# Recognition of a helix-turn-helix regulator by an antibody Fv

The antibody covers a largely helical surface on a helix-turn-helix transcriptional regulator from Actinomycetes. Charged and nonpolar side chains lie side by side there, flanked by loops. All structures and binding changes described here are computed, not measured.

Target: MANADAAQEPLMTLPQVCEVFQITPAAVHKARNRGGHPLFSKGFCPLGTRAGLRWRAEDVRDFIETQYTSAVSA

Starting design: VH: EVKLDETGGGLVQPGRPMKLSCVASGFPFSVFPVNWVRQSPEKGLEWVAQIQDKNYGYETYYSDSVKGRFTISRDDSKSSVYLQMNNLRAEDMGIYYCTSGHKQPLYWGQGTLVTVSA VL: DVVMTQTPLSLPVSLGDQASISCRSSQSLLDSKGDTLLHWYLQKPGQSPKLLIYKVSNRFSGVPDRFSGSGSGTDFTLKISRVEAEDLGVYFCSQLTPGSATFGGGTKLEIK

Predicted starting complex, target first:
């Protein structure tokens, strides 16, 4: 179920994720080192190297949607 | 603030073309699909077309009622989505909204009215 | 294709009444992560639709707790515990699947 769908989804690179959120690679790495971040901790290395860090595009979308559905009403 | 702003509607004769635009701001437009949804008194809300983002190959989808006549496109550098409507018919009349969201269409524009009249 | 069937088409009420709106889908709306992608919108006169409830039962930010959603499988319900004037309008259920979106036919909540 979930594994087959995740394996077929496009992947985003660290530079792409940084561009989406307007943050630095260092900030992403810091969040990953602390652990437990809802998105940044879901990054993985399909080739087994740190240079190959990737995120599933659906996880990026889900994180953004969670932020907007949880926003305080103005 | 998140905004979607539709323009380009108006009066058009049957058989003629019209192009709608939607400009997005306040959210990461380029990683989300965008849909056009139209509304009429007779049919209520009807989905029209979708375009996926770059990560999903900009894949496009159309309802059967518009397939072959309408073309959806996007320009991420302008945060814009377009709907080219050819060979317009009376049943295409209504308010056209653009909406964005992956699993929950969160944001809707104010809509632009398309009137098809001889 | 997913078909969304919404009943009733018109629901006349008095202020303070409870209201209940039904939505049925022709197939399961469960996604690969276990979420059921059934949503409710309210469209007030002269406005675009606004998200009310997402994923069956989650109230969107700012939606009063008199609104509740429930359901499972293919049968879903929106309830309003005590209808207020600002609740009047047309309610739509919807689903989003890859490559399409589908809406119920709408339920007009109006004063008797």
């Amino acid at each position: 179920m979930a594994n087959a769908d995740a394996a077929q989804e496009p992947l985003m690179t660290l530079p792409q994720v940084c561009e989406v959120f307007q943050i630095t690679p260092a900030a992403v790495h810091k969040a990953r080192n602390r652990g437990g971040h809802p998105l940044f901790s879901k990054g993985f290395c399909p080739l087994g190297t740190r240079a190959g860090l990737r995120w599933r595009a659906e996880d990026v979308r889900d994180f953004i949607e969670t932020q907007y559905t949880s926003a305080v009403s103005a | 603030e998140v905004k979607l702003d539709e323009t380009g509607g108006g009066l058009v004769q049957p058989g003629r073309p019209m192009k709608l635009s939607c400009v997005a701001s306040g959210f990461p437009f380029s990683v989300f699909p965008v849909n056009w949804v139209r509304q009429s008194p007779e049919k209520g809300l009807e989905w029209v077309a979708q375009i996926q983002d770059k990560n999903y190959g900009y894949e496009t989808y159309y309802s059967d009622s518009v397939k072959g006549r309408f073309t959806i496109s996007r320009d991420d550098s302008k945060s814009s989505v377009y709907l080219q409507m050819n060979n317009l018919r009376a049943e295409d009349m209504g308010i056209y909204y653009c909406t964005s969201g992956h699993k929950q269409p969160l944001y809707w524009g104010q809509g632009t009215l398309v009137t098809v009249s001889a | 294709d997913v078909v969304m069937t919404q009943t009733p088409l018109s629901l006349p009420v008095s202020l303070g009444d409870q209201a209940s709106i039904s939505c049925r889908s022709s197939q399961s709306l469960l996604d690969s992560k276990g979420d059921t992608l059934l949503h409710w919108y309210l469209q007030k006169p002269g406005q675009s639709p606004k998200l009310l409830i997402y994923k069956v039962s989650n109230r969107f930010s700012g939606v009063p707790d008199r609104f509740s959603g429930s359901g499972s499988g293919t049968d879903f319900t929106l309830k309003i515990s005590r209808v207020e004037a600002e609740d009047l309008g047309v309610y739509f259920c919807s689903q989003l699947t890859p490559g399409s979106a589908t809406f119920g036919g709408g339920t007009k909540l109006e004063i008797k």

Numbering is sequential along each chain. At the outset, heavy CDR-H1, H2 and H3 surround target Arg61, while CDR-H3 also meets target Glu65. Heavy Val2, Phe27, Pro28 and Tyr107 gather around target Tyr68.

## Trial 1: heavy Y56W

Heavy Y56W leaves predicted affinity essentially unchanged. In CDR-H2, tryptophan covers target Pro10, Ala57 and Arg61 just as tyrosine does, suggesting that either aromatic ring serves. The starting design is kept.

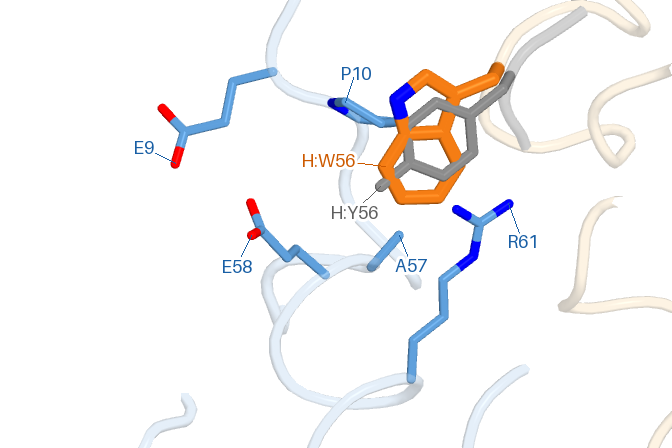
Heavy Y56W, with the old side chain gray, the new one orange, and target Glu9, Pro10, Ala57, Glu58 and Arg61 blue. Throughout, dashed lines are the polar contacts of just the one model drawn; the text counts only contacts that most of the models share.

## Trial 2: heavy Q104R and light T97S

Together, heavy Q104R and light T97S are predicted to strengthen binding. In CDR-H3, heavy Gln104 only grazes target Glu65 and Thr69, whereas arginine forms a salt bridge with the glutamate. The binder shifts, and heavy Lys103 loses its bonds to target Asp62 and Glu65.

Light residue 97, in CDR-L3, has no lasting target contact in either form, so the new charge pair is the likelier cause, although neither change is tested alone. Both are carried forward.

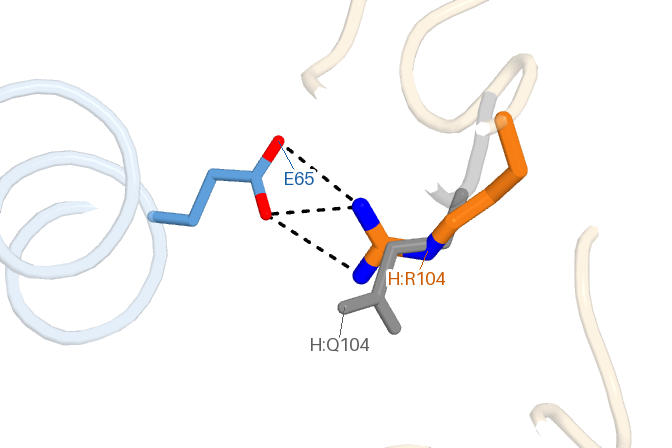
Heavy Q104R beside target Glu65, with the old binder superimposed on the new pose.

## Trial 3: heavy Y56P

With heavy Y56P, predicted affinity falls sharply below that of the best design so far. Proline gives up the aromatic contact with target Pro10, Ala57 and Arg61. The pose moves, and heavy Pro33 and Gln52 also release that arginine. Loss of the broad ring, perhaps compounded by proline's restricted backbone, probably accounts for the result.

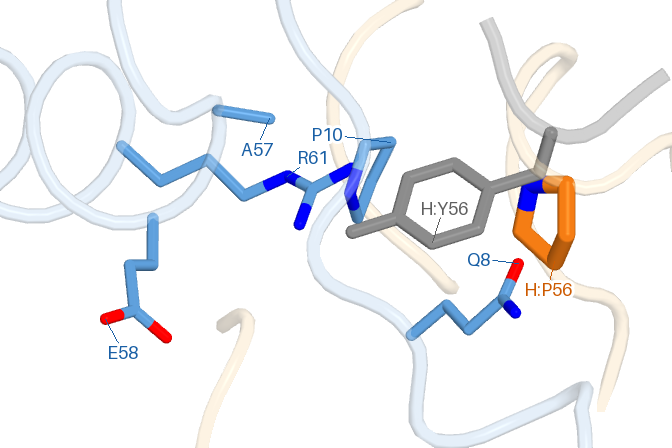
Heavy Y56P with target Gln8, Pro10, Ala57, Glu58 and Arg61.

## Trial 4: heavy P33R and R104N

The combination of heavy P33R and R104N is computed to be strongly unfavorable. Heavy Pro33, in CDR-H1, rests against target Arg61, and its replacement brings two positive charges together. Heavy Asn104 hydrogen-bonds to target Glu65 but cannot preserve the salt bridge. Either change could contribute as the binder shifts.

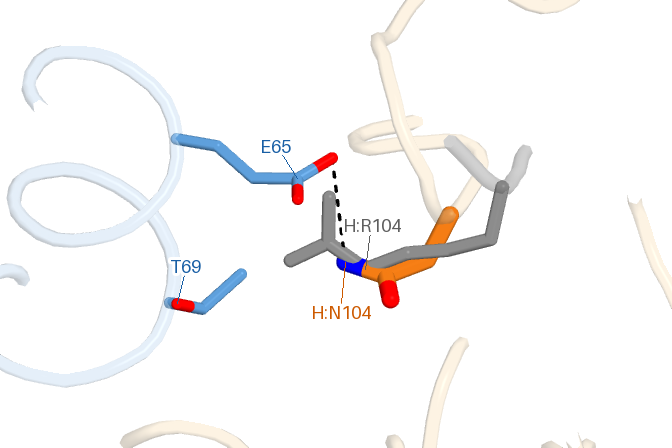
Heavy R104N near target Glu65 and Thr69, with the old binder overlaid on the new pose.

## Trial 5: heavy P33K and light P98V

The modelled interface deteriorates with heavy P33K and light P98V. Lysine abandons the contact with target Arg61, and heavy Gln52 loses its hydrogen bond to the same residue. In CDR-L3, valine drops the contact that light Pro98 makes with target Ala2. Both prolines may also help shape their loops.

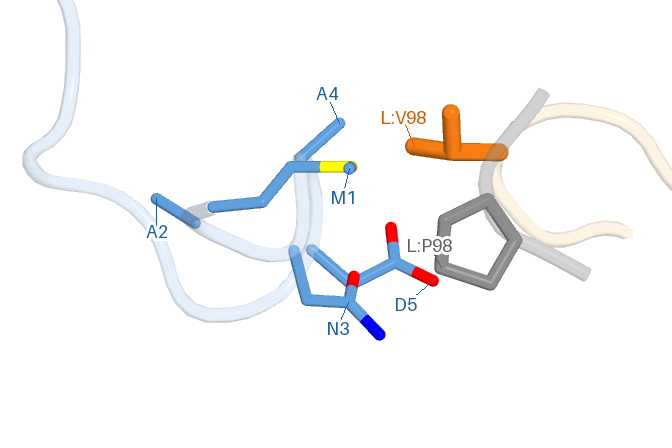
Light P98V beside target Met1 through Asp5.

## Trial 6: heavy H102R and K103Q

A design carrying heavy H102R and K103Q is expected to be a much weaker binder. Heavy His102, in CDR-H3, lies against target Glu58 and Arg61, hydrogen-bonds to the arginine and makes a backbone hydrogen bond to target Glu65. Heavy Lys103 merely brushes target Glu58. Losing the histidine therefore seems the greater disturbance, but the variant cannot be placed reliably enough to interpret its contacts.

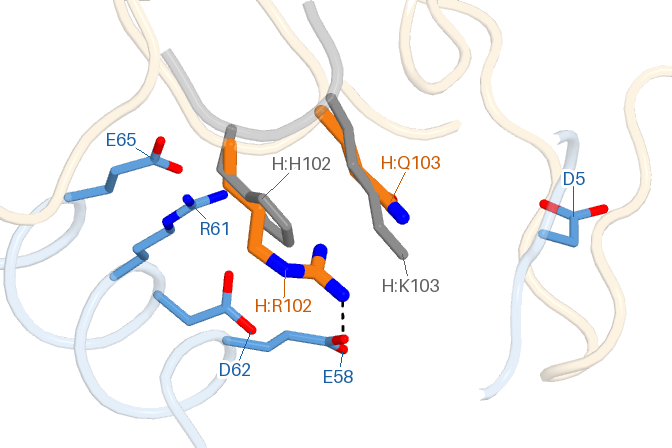
Heavy H102R and K103Q with target Asp5, Glu58, Arg61, Asp62 and Glu65.

## Trial 7: heavy F27G and P33Y

Predicted affinity falls steeply when heavy F27G accompanies heavy P33Y. Glycine removes the ring that meets target Tyr68, while tyrosine adds bulk where proline fits against target Arg61. No dependable arrangement of the complex emerges, so a cavity and crowding in CDR-H1 remain only possible explanations.

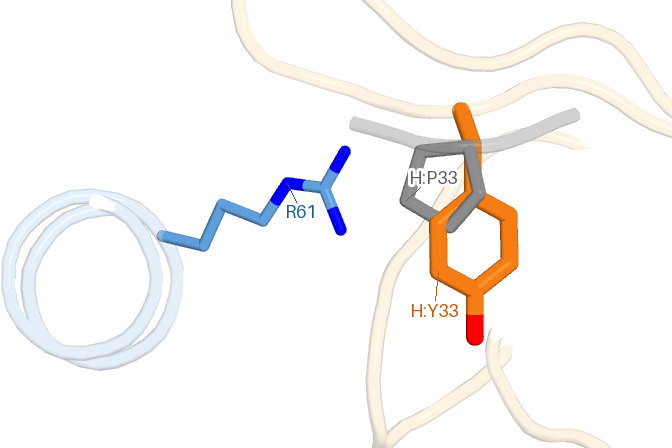
Heavy P33Y with target Arg61.

## Trial 8: light F60N and P98H

Light F60N and P98H are jointly predicted to weaken binding. Light Phe60, in CDR-L2, leans on target Thr69, which the smaller asparagine scarcely reaches. Light His98 loses the proline's contact with target Ala2. The shifted pose gains a salt bridge from heavy Lys103 to target Glu58, apparently too little to compensate.

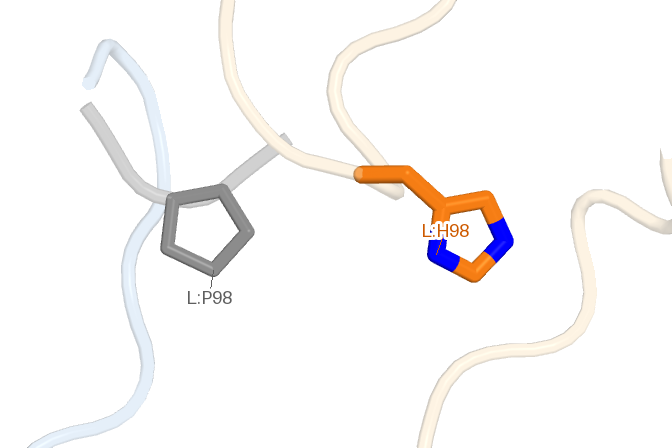
Light P98H, with the old binder superimposed on the new pose and no target residue near enough to draw.

## Trial 9: heavy P33E and light P98V

Heavy P33E with light P98V is computed to be highly unfavorable. Glutamate might seem a natural partner for target Arg61, yet it forms no persistent target contact, and light Val98 again loses target Ala2. With the same light change, glutamate fares worse than the lysine of trial 5. Shape or backbone geometry probably matters more here than complementary charge.

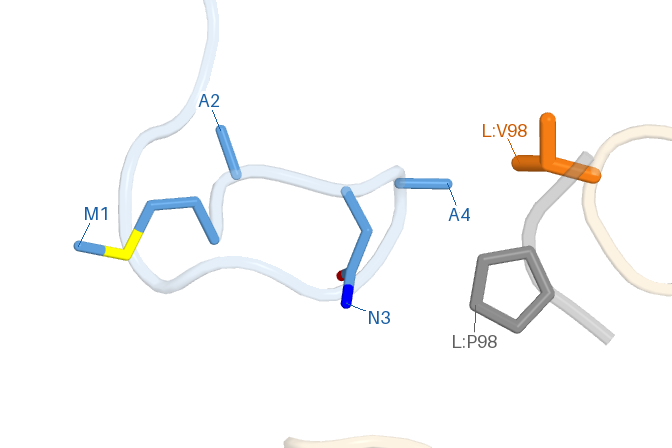
Light P98V with target Met1, Ala2, Asn3 and Ala4.

## Trial 10: heavy R104Y and light S97T

Predicted affinity falls with heavy R104Y and the reversion light S97T. Tyrosine lies against target Glu65 and Thr69 and hydrogen-bonds to the threonine, but the salt bridge disappears and the pose shifts. Light residue 97 still has no stable target partner. The result fits a preference for positive charge opposite target Glu65, without isolating it.

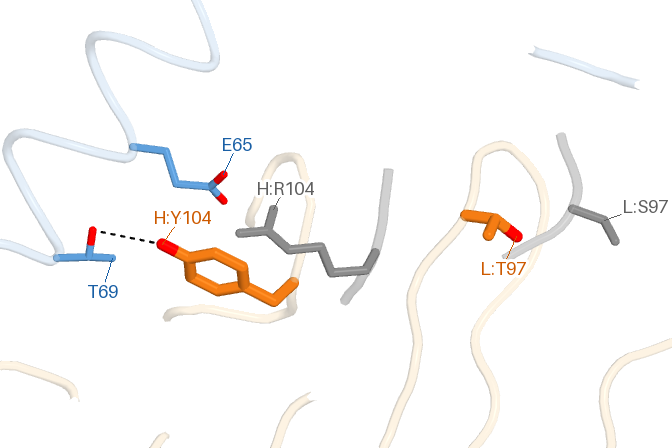
Heavy R104Y and light S97T with target Glu65 and Thr69.

## Trial 11: heavy F32Y

Heavy F32Y alone is predicted to weaken binding greatly. The phenylalanine, in CDR-H1, nestles against target Arg61, Ile64 and Glu65. Tyrosine adds only a hydroxyl, yet the binder's placement becomes uncertain. The site may lack either room for that group or a hydrogen-bonding partner to offset its burial.

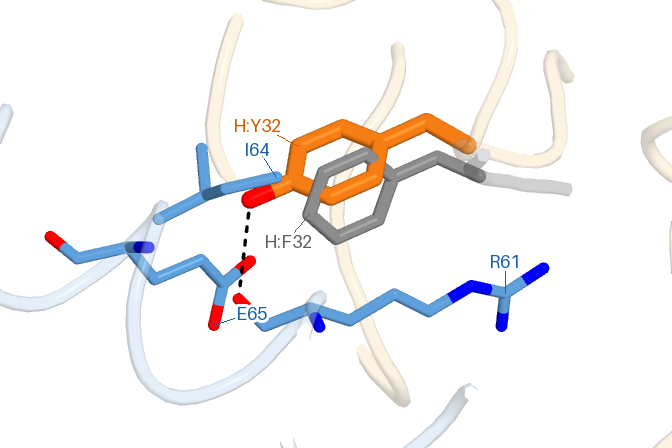
Heavy F32Y among target Arg61, Ile64 and Glu65.

## Trial 12: heavy H102F

The modelled interface deteriorates severely with heavy H102F. Phenylalanine retains a flat ring but lacks the nitrogens that let histidine hydrogen-bond to target Arg61. The complex has no well-defined arrangement, as in trial 6, suggesting that this position calls for a compact polar ring.

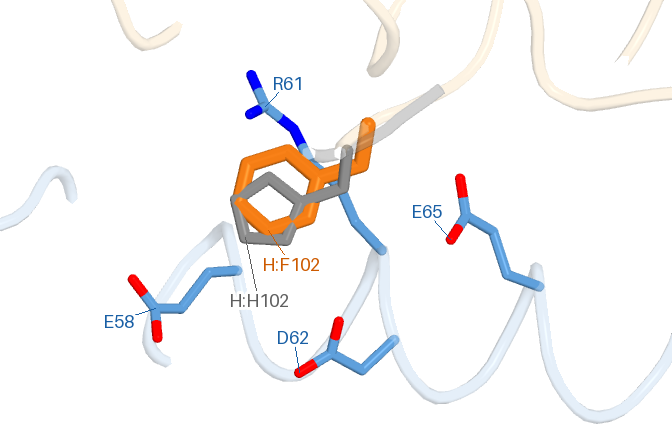
Heavy H102F with target Glu58, Arg61, Asp62 and Glu65.

## Trial 13: heavy P105F

With heavy P105F, predicted affinity rises. Neither side chain at this CDR-H3 position consistently touches the target, so direct contacts do not explain the gain. Elsewhere, heavy Glu1 now meets target Ala71, while heavy Gln50 and light Leu96 meet target Met1. An indirect effect through loop shape is plausible. The change joins the best design so far.

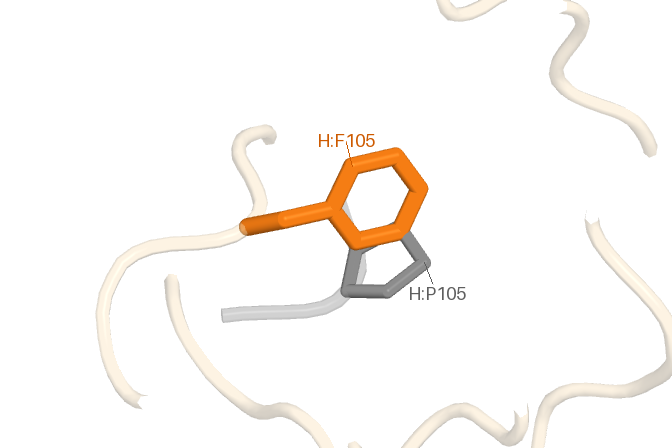
Heavy P105F, with no target residue close enough to show.

## Trial 14: heavy Y107W

Heavy Y107W is computed to be roughly neutral. At the end of CDR-H3, tyrosine's hydrogen bond to the backbone of target Tyr68 gives way to tryptophan's contact with target Glu65 and Tyr68. Light Lys33 also loses its salt bridge to target Glu58. Gains and losses appear to balance, and the tyrosine stays.

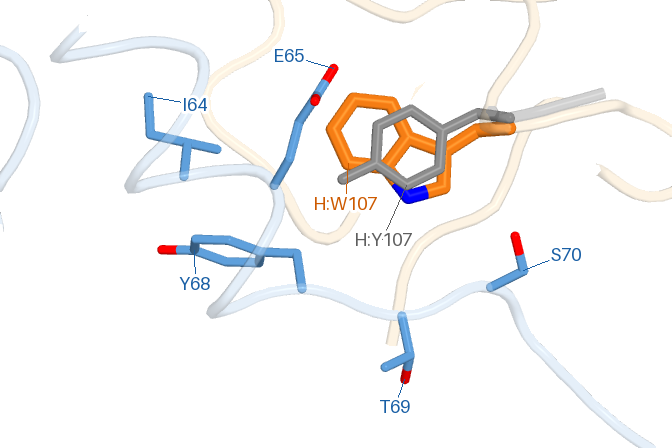
Heavy Y107W with target Ile64, Glu65, Tyr68, Thr69 and Ser70.

## Trial 15: heavy L106M and Y107S

The variant with heavy L106M and Y107S is expected to be a far weaker binder. Methionine preserves leucine's contact with target Glu65, but serine loses the bond to target Tyr68. As the binder shifts, heavy Glu1 and Val2 in the framework release target Ala71 and Thr69, respectively. Since tryptophan is tolerated, loss of aromatic bulk is a plausible cause, although methionine may contribute.

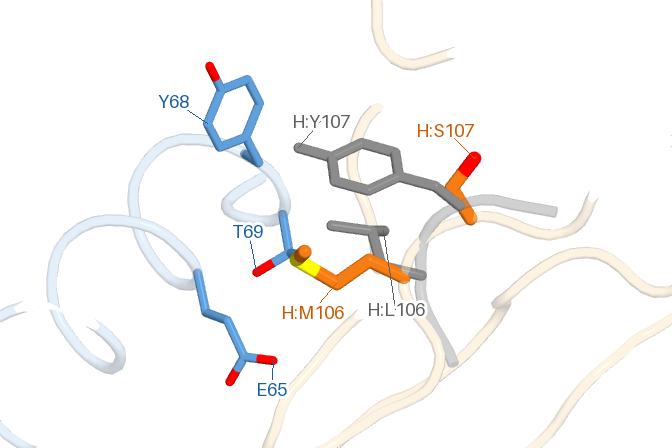
Heavy L106M and Y107S near target Glu65, Tyr68 and Thr69, with the old binder overlaid on the new pose.

## The design with heavy Q104R, heavy P105F and light T97S

The best design overall comes from trial 13. Its interface is modelled with confidence, and its predicted affinity is far above that of the starting design.

Final design: VH: EVKLDETGGGLVQPGRPMKLSCVASGFPFSVFPVNWVRQSPEKGLEWVAQIQDKNYGYETYYSDSVKGRFTISRDDSKSSVYLQMNNLRAEDMGIYYCTSGHKRFLYWGQGTLVTVSA VL: DVVMTQTPLSLPVSLGDQASISCRSSQSLLDSKGDTLLHWYLQKPGQSPKLLIYKVSNRFSGVPDRFSGSGSGTDFTLKISRVEAEDLGVYFCSQLSPGSATFGGGTKLEIK

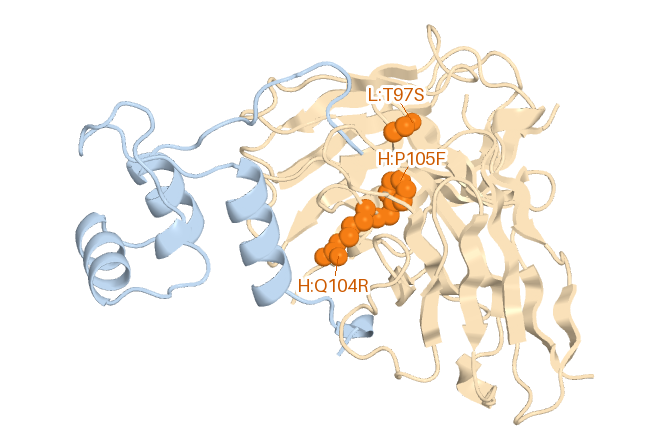
The final complex, with the target pale blue, the binder pale orange and the side chains that differ from the start as orange spheres.

## What the target asks of a binder

The predictions favor a close fit around target Arg61: phenylalanine at heavy 32, histidine at heavy 102 and an aromatic ring at heavy 56, with heavy Gln52 and Asp53 as polar partners. Proline appears preferable at heavy 33, although every replacement comes with a second change.

Farther along the target, they favor arginine at heavy 104 opposite target Glu65, tested together with serine at light 97. Around target Tyr68, they point to keeping heavy Phe27 and a large aromatic at heavy 107. Phenylalanine is preferred to proline at heavy 105, apparently for indirect reasons.

The predictions argue against charged or bulky residues at heavy 33, proline at heavy 56 and the removal of contacting aromatic rings. Beside target Arg61, even the seemingly conservative heavy F32Y and H102F are changes to avoid.